Q: What is the target, and where does the binder sit?

A: It is a TetR family transcriptional regulator from Myxococcota. The site is largely helical, with hydrophobic side chains bordered by charged ones. The binder is an 89-residue minibinder that meets it with three helices.

Q: The target sequence is: MYEHFGGKEGLYAVVVDREMDYVVRRIAEAIGSGTPRERVEHASLAFLTYVRDHPDGFAVLSQDSPVTSTHGRMSSLLNDLAERVGHVFVEALREAGYDTKAAPIYAHALVGMVTFVGKWWTDARSPRIEEVAKHMSALAWMGLRHLPKQPKLGSGRA

The starting binder is: DDDDDDDDDDADRIFELVFSLLFVLLVLVIAKNNGKSSEDIISIAERALSTFKKYFEEEAKKNDDDDDDVKKIINIISSFFVIIISLFQ

Structure prediction before any mutation:
């Protein structure tokens, strides 16, 4: 699509915007069809598709270059993200009737799983992202949805 | 009965929402690392969160959910938006 006559620079900007908008739209569209579990699988696939197409940007999330970081907070972005997601998990668990003390554990586990699987896949390039999305979302869903509302430590020892 | 199936359906929606919003958040972080401006990221985030909000409001009408159930969902969506603002502004 021409923008005036600045063609090349305008076209590049349009392509970049459309790619991110497409992935975000795919995640939002997954909400509207199927079961909640299937929607999470489709959202996982959309995310992994974006990772496949932007491996360098993803590498920063996994802190592949901590020495070259211009600021320590950028190299620890995943920790900041997990803590912020943890606060939302507190709210989510409370609203679902769950004990909230474990929210930081769940947030770190979820952020860690998704980012580590994504990084591992960018190096391995197999299996297909459809299979990765299927298994990653299944593991996360089965873990989260089968949490007891008041989890107990050492279930056989008390 | 010590298992309440009604609560399980609410938990499904809440965990689906959190999981999907986490994926959106991670995409936005990657885009920032690729040089996308904070203005563009926040604009796309607003559109995405509006889409989530619209979907869950429509589901609430279909299910005759209480206003409190809808408010729970909206609060979670708003909390994610606060995260996005604080990360990118």
């Amino acid at each position: 699509m021409y923008e005036h006559f600045g063609g090349k620079e305008g076209l590049y900007a349009v392509v970049v915007d459309r790619e991110m908008d497409y992935v975000v739209r795919r995640i939002a569209e997954a909400i509207g069809s199927g079961t909640p579990r299937e929607r999470v699988e489709h959202a996982s696939l959309a995310f992994l598709t974006y990772v496949r197409d932007h491996p360098d940007g993803f590498a920063v999330l996994s802190q592949d270059s901590p020495v070259t970081s211009t600021h320590g907070r950028m190299s620890s972005l995943l920790n900041d993200l997990a803590e912020r997601v943890g606060h939302v998990f507190v709210e989510a668990l409370r609203e679902a009737g769950y004990d909230t003390k474990a929210a930081p554990i769940y947030a770190h586990a979820l952020v860690g799983m998704v980012t580590f699987v994504g990084k591992w896949w960018t190096d391995a390039r197999s299996p297909r992202i459809e299979e990765v999305a299927k298994h990653m979302s299944a593991l996360a869903w089965m873990g989260l949805r089968h949490l007891p509302k008041q989890p107990k430590l050492g279930s056989g020892r008390a | 009965d010590d298992d309440d199936d009604d609560d399980d359906d609410d938990a499904d929606r809440i965990f689906e929402l959190v999981f999907s919003l986490l994926f959106v958040l991670l995409v936005l972080v990657i885009a920032k690392n690729n040089g996308k401006s904070s203005e563009d990221i926040i604009s796309i985030a607003e559109r995405a969160l509006s889409t989530f909000k619209k979907y869950f409001e429509e589901e609430a009408k279909k299910n005759d959910d209480d206003d409190d159930d809808v408010k729970k969902i909206i609060n979670i969506i708003s909390s994610f938006f606060v995260i996005i603002i604080s990360l990118f502004q």

How are substitutions judged?

A: Structures and outcomes alike are computed, so any gain, loss or preservation of binding is a prediction, not a measurement. Each trial alters the running best binder and is compared with it.

Q: The first trial is F23L. What happens?

A: Phe23, in the binder's first helix, touches target Ala43, Ser44, Phe47, Val114 and Met136. Leucine comes out ahead in the prediction and is carried forward. It keeps Ala43, Phe47 and Val114 while giving up the others, so a smaller hydrophobic side chain may fit this pocket with less crowding.

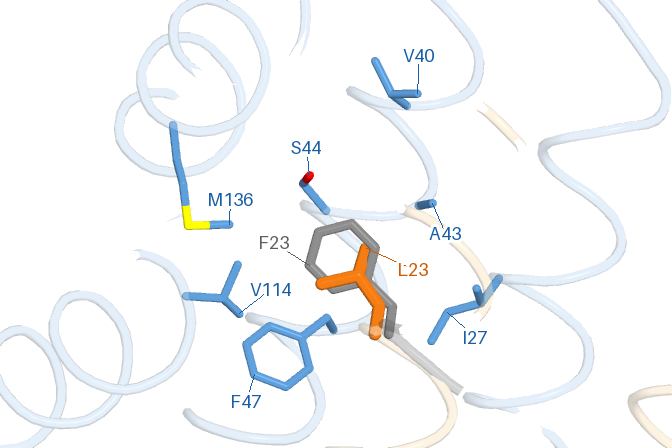
F23L is shown near target Ala43, Phe47 and Val114, with the old side chain gray, the new one orange and target residues blue. Each close-up shows one of several predicted models, with close polar atoms joined by dashes; the description keeps to bonds found in a majority of the models.

Q: What about I76G?

A: Ile76, in the binder's third helix, rests against target Ala92. The variant is predicted to bind more weakly, so isoleucine stays. Glycine makes no lasting contact, and binder Glu16 and Ser86 lose polar links to target Arg39 and Arg84, respectively. Glycine probably both removes packing and loosens the helix.

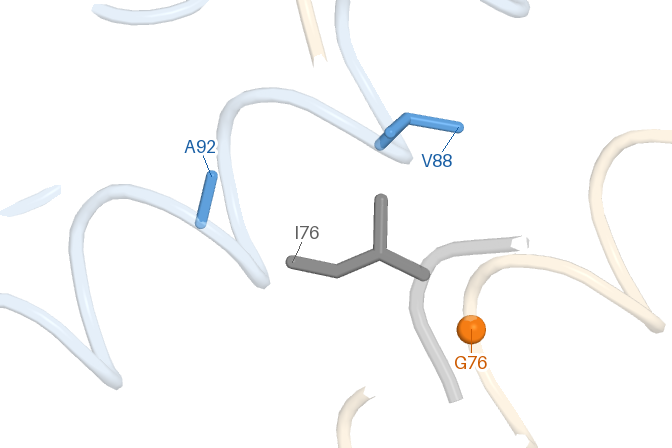
I76G is shown with target Val88 and Ala92.

Q: How do R13E and F52L fare together?

A: Binder Arg13, in the first helix, has no stable target partner, while Phe52, in the second, touches target Ile27, Ala28 and Ile31. The pair ranks about level and is not kept. Glu13 forms a salt bridge with target Arg39, and Leu52 retains Ala28 and Ile31. The effects may both be small, or may cancel.

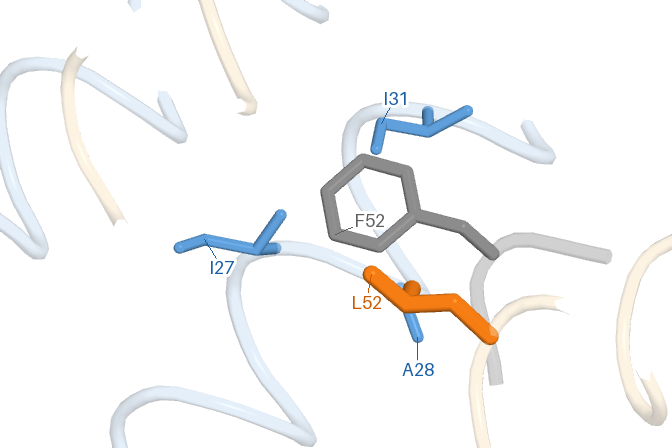
F52L is shown with target Ile27, Ala28 and Ile31.

Q: And F56V?

A: Phe56, in the binder's second helix, leans on target Ile31. Predicted affinity hardly moves, and the running best stands. Valine no longer reaches the target, which suggests that this aromatic contact is dispensable.

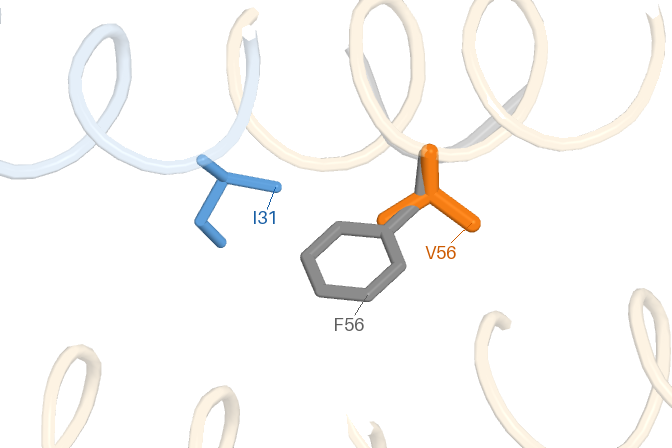
F56V is shown beside target Ile31.

Q: What does I44Q do?

A: Binder Ile44, also in the second helix, lies against target Met20 and Val24. The prediction is essentially unchanged, so isoleucine remains. Glutamine keeps only Met20, perhaps supplying enough packing through the nonpolar part of its side chain.

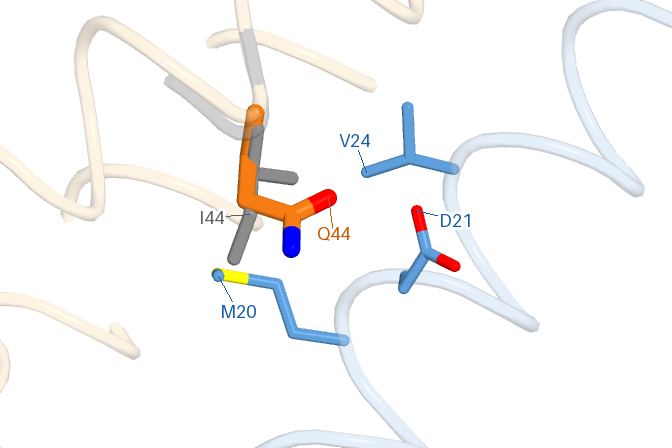
I44Q is shown with target Met20, Asp21 and Val24.

Q: What about D12E with F15W?

A: In the binder's first helix, Asp12 touches target Trp141 and forms a salt bridge with Arg145, while Phe15 sits among target Leu93, Tyr98, Leu144 and Leu147. The pair ranks about the same and is set aside. Glu12 preserves the aspartate's contacts. Trp15 adds target Phe89 and Tyr106 and a hydrogen bond to Tyr98, but binder Leu25 and Phe52 lose some packing, possibly offsetting this.

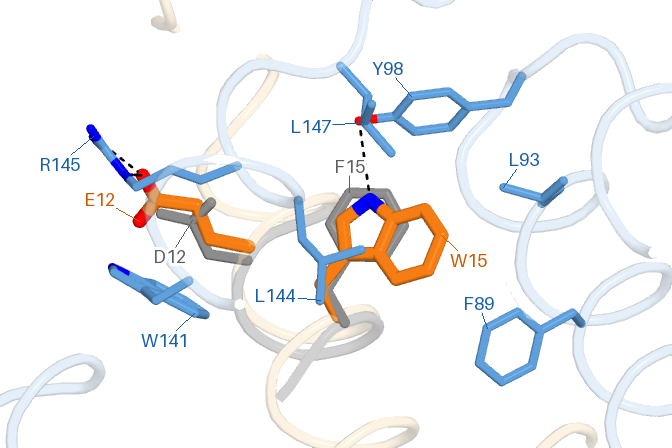
D12E and F15W are shown with target Phe89, Tyr98, Trp141 and Arg145.

Q: How does F19K turn out?

A: Phe19, in the binder's first helix, nestles among target Val40, Leu110, Val114 and Ala140. Predicted affinity falls sharply, and phenylalanine stays. The variant cannot be placed reliably on the target, so its contacts are unknown. The likely cost is burying a charge in a hydrophobic pocket that the ring had filled.

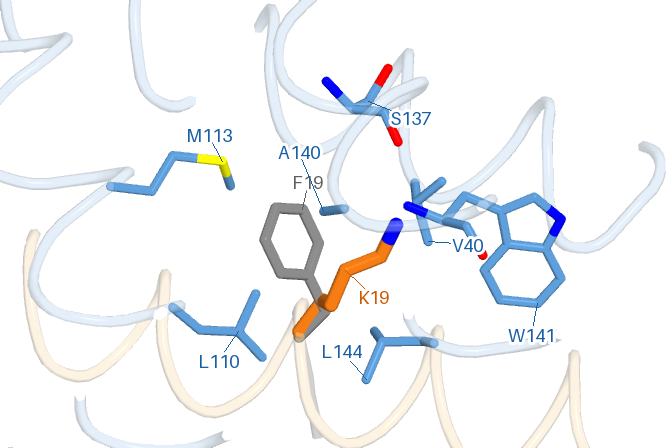
F19K is overlaid on the earlier design's pose, near target Val40, Leu110 and Ala140.

Q: What follows from V18P and L25E?

A: In the binder's first helix, Val18 touches target Phe89 and Leu25 touches target Leu81. The pair comes out behind in the prediction and is dropped. Pro18 meets target Val88, Phe89 and Ala92, while Glu25 keeps Leu81 and adds a salt bridge to target Arg84. Proline may distort the helix, or glutamate may sit poorly against a nonpolar surface; the trial cannot separate the two.

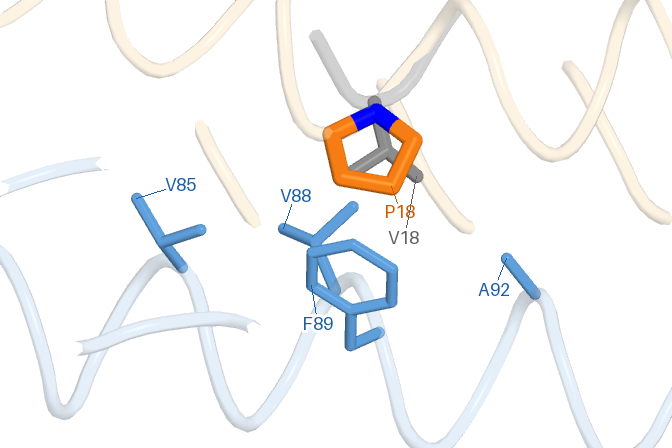
V18P is shown with target Val88, Phe89 and Ala92.

Q: And K36E with Y55E?

A: Lys36, in a binder loop, touches target Met20 and forms a salt bridge with Asp17. Binder Tyr55, in the second helix, contacts target Ala28, Glu29 and Gly32. This variant is predicted to bind more tightly and becomes the running best. Glu36 keeps Met20, Glu55 meets target Glu29 and Ile31, and binder Val27 and Ile41 gain contacts with target Val23 and Met20, respectively. That added packing may help, but both glutamates lie near acidic residues, so their own contacts do not explain the gain, and neither can take sole credit.

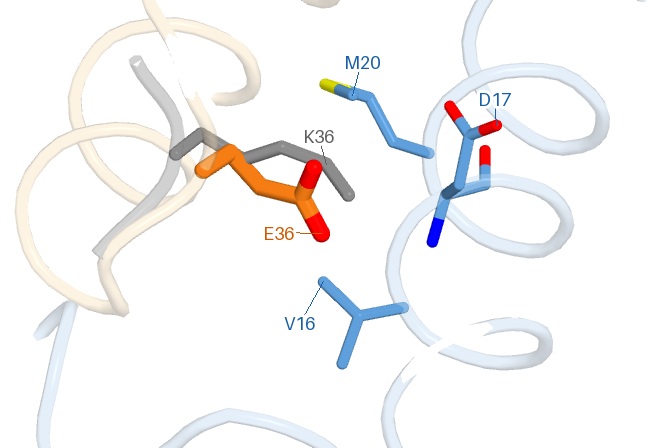
K36E is shown with target Val16, Asp17 and Met20.

Q: What does R13K do?

A: Binder Arg13 still has no consistent contact with the target. The variant ties with the running best in the prediction and is not adopted. Lysine finds no partner either, as might be expected when one positive side chain replaces another.

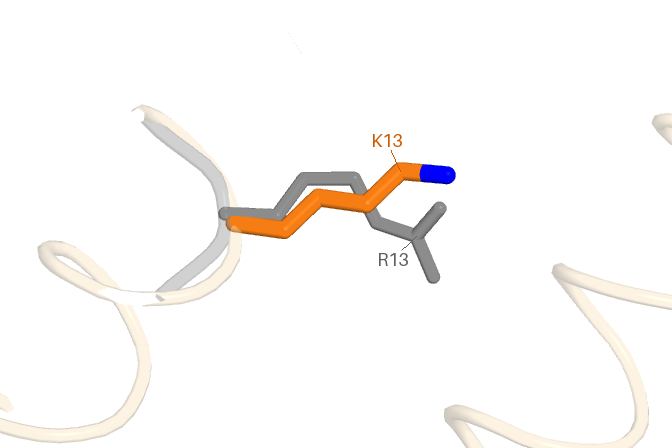
R13K is shown with no target residue near enough to draw.

Q: What about E36L?

A: Binder Glu36 touches target Met20 and lies near the like charge of Asp17. Leucine ranks far worse, so glutamate stays. Leu36 contacts target Val16 and Met20, while binder Asn33 and Ile41 lose packing against target Gly57 and Met20, respectively. The loop may need a polar residue to hold its shape, though the contacts do not clearly explain so large a drop.

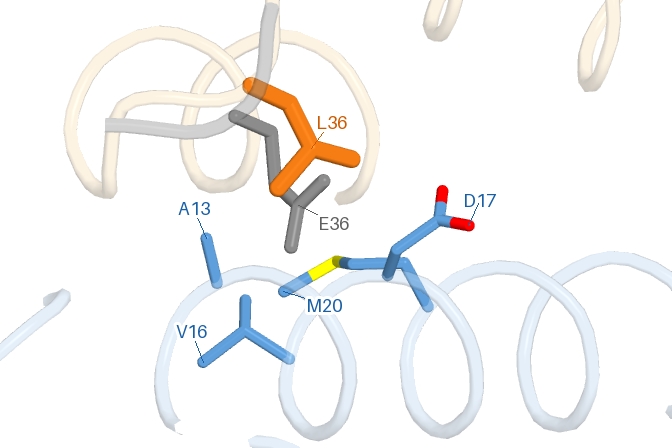
E36L is shown with target Val16, Asp17 and Met20.

Q: How does V29I fare?

A: Val29, in the binder's first helix, touches target Leu81. Predicted binding holds steady, and valine is retained. Isoleucine meets target Leu61 instead, apparently trading one hydrophobic contact for a comparable one.

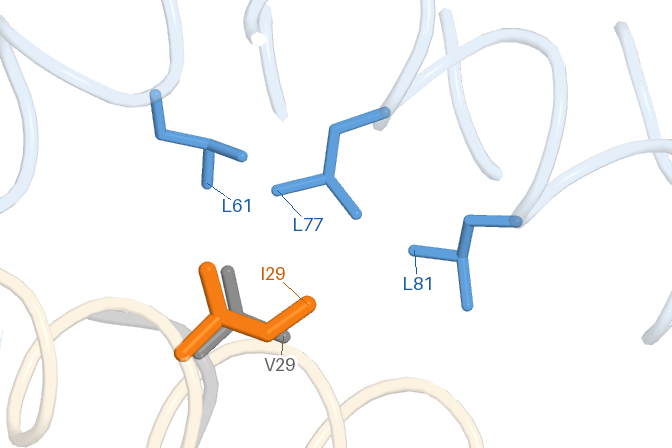
V29I is shown with target Leu61, Leu77 and Leu81.

Q: And N34S with E59D?

A: Binder Asn34, in the first helix, hydrogen bonds to target His54 and the backbone of Gly57. Binder Glu59, in the second, forms a salt bridge with target Arg39. The ranking is much the same, and neither substitution is kept. Ser34 only grazes its partners, while Asp59 preserves the bridge, so those hydrogen bonds may contribute little.

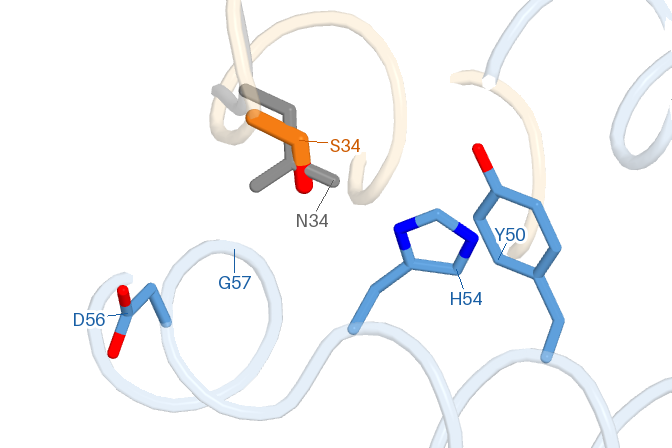
N34S is shown with target Tyr50, His54 and Gly57.

Q: What happens with I30L?

A: Ile30, in the binder's first helix, sits against target Tyr50, Gly57 and Phe58. Leucine comes out even in the prediction, leaving the running best in place. It holds those partners and adds target Phe47, while binder Val29 loses target Leu81. The pocket seems to accept either shape.

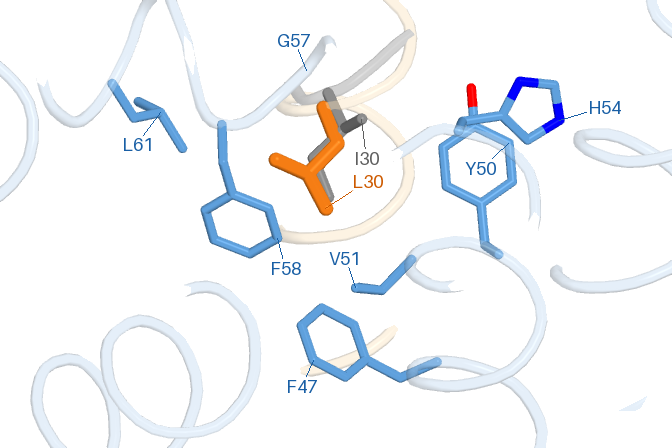
I30L is shown with target Phe47, Tyr50, Gly57 and Phe58.

Q: What about L25I and D40R?

A: Binder Leu25 touches target Leu81, and binder Asp40, in the second helix, lies near the negative target Asp17. Predicted affinity stays about where it was, so the pair is left out. Ile25 keeps Leu81, and Arg40 touches target Val16 and hydrogen bonds to the Asp17 backbone. Removing the like-charge pairing brings no evident benefit here, perhaps because water already screens it.

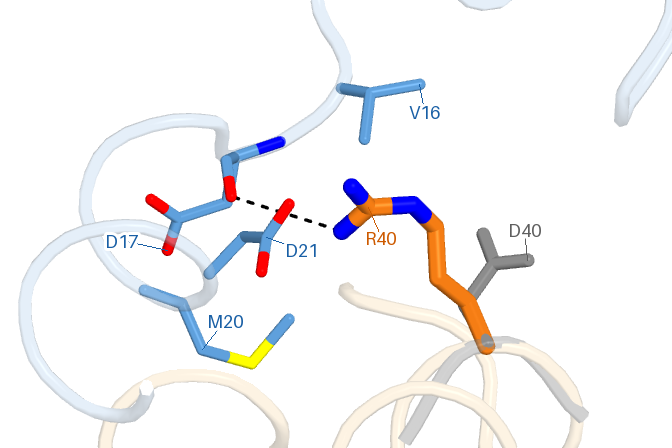
D40R is shown with target Val16, Asp17 and Met20.

Q: How do A31Y and R47L turn out?

A: Binder Ala31, in the first helix, touches target Met20, and binder Arg47, in the second, forms a salt bridge with target Asp21. The variant is predicted to bind much more weakly and is discarded. Tyr31 reaches target Met20 and Tyr50, Leu47 scarcely meets Asp21, and binder Asp12 loses its bridge to target Arg145. Crowding by tyrosine, the lost salt bridges, or both could be responsible.

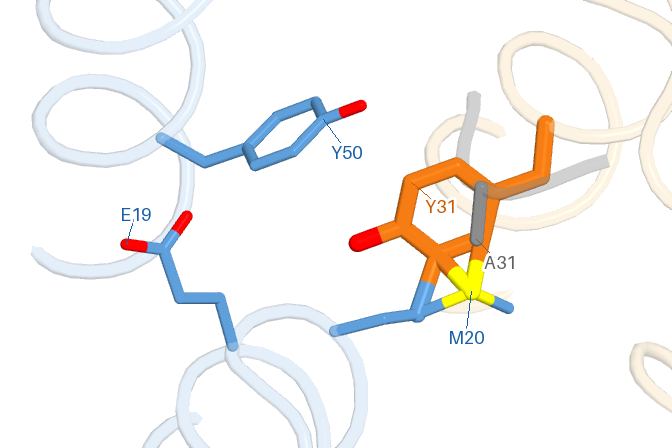
A31Y is shown with target Glu19, Met20 and Tyr50.

Q: What does E55V do?

A: Binder Glu55 contacts target Glu29 and Ile31. Valine ranks about equally and is not carried forward. It touches target Ile31 and Gly32, and the tie suggests that this position does not need a negative charge.

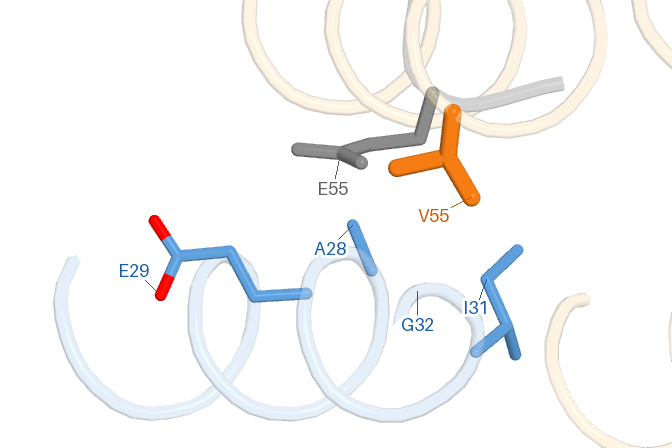
E55V is shown with target Glu29, Ile31 and Gly32.

Q: Which design is best overall?

A: The one carrying F23L, K36E and Y55E. It ranks far better than the start, and its interface is predicted with confidence. Its sequence is: DDDDDDDDDDADRIFELVFSLLLVLLVLVIAKNNGESSEDIISIAERALSTFKKEFEEEAKKNDDDDDDVKKIINIISSFFVIIISLFQ

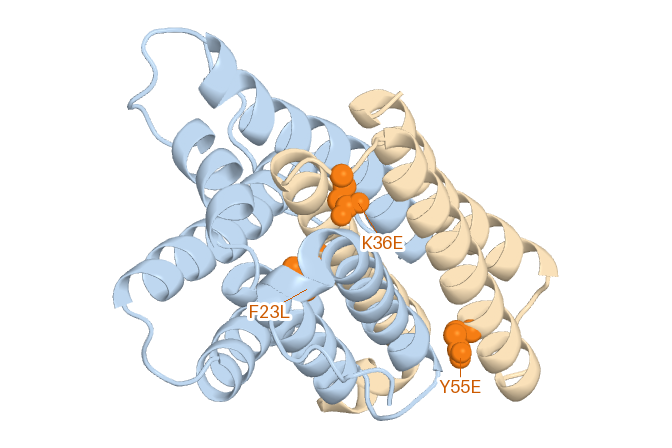
The whole complex is shown with the target pale blue, the binder pale orange, and the F23L, K36E and Y55E side chains as orange spheres.

Q: What does this target want from a binder?

A: The predictions favor a hydrophobic first helix, with binder Phe15, Phe19, Leu22, Leu23, Leu26 and Ile30 lining the site. Phenylalanine suits position 19, near target Val40 and Leu110, while the smaller leucine suits 23, beside target Phe47. On the flanking helices, they favor keeping binder Ile76 against target Ala92, and tolerate changes at 44, 55 and 56.

At binder loop position 36 they strongly prefer glutamate to leucine, despite the nearby target Asp17. Keeping a small residue at binder position 31 and arginine at 47, opposite target Asp21, is also favored, though these are only tested together.

The predictions argue against lysine at 19, glycine at 76, and proline at 18 combined with glutamate at 25. Extra contacts alone do not reliably raise predicted affinity; intact helices and well-fitted hydrophobic side chains appear to matter more.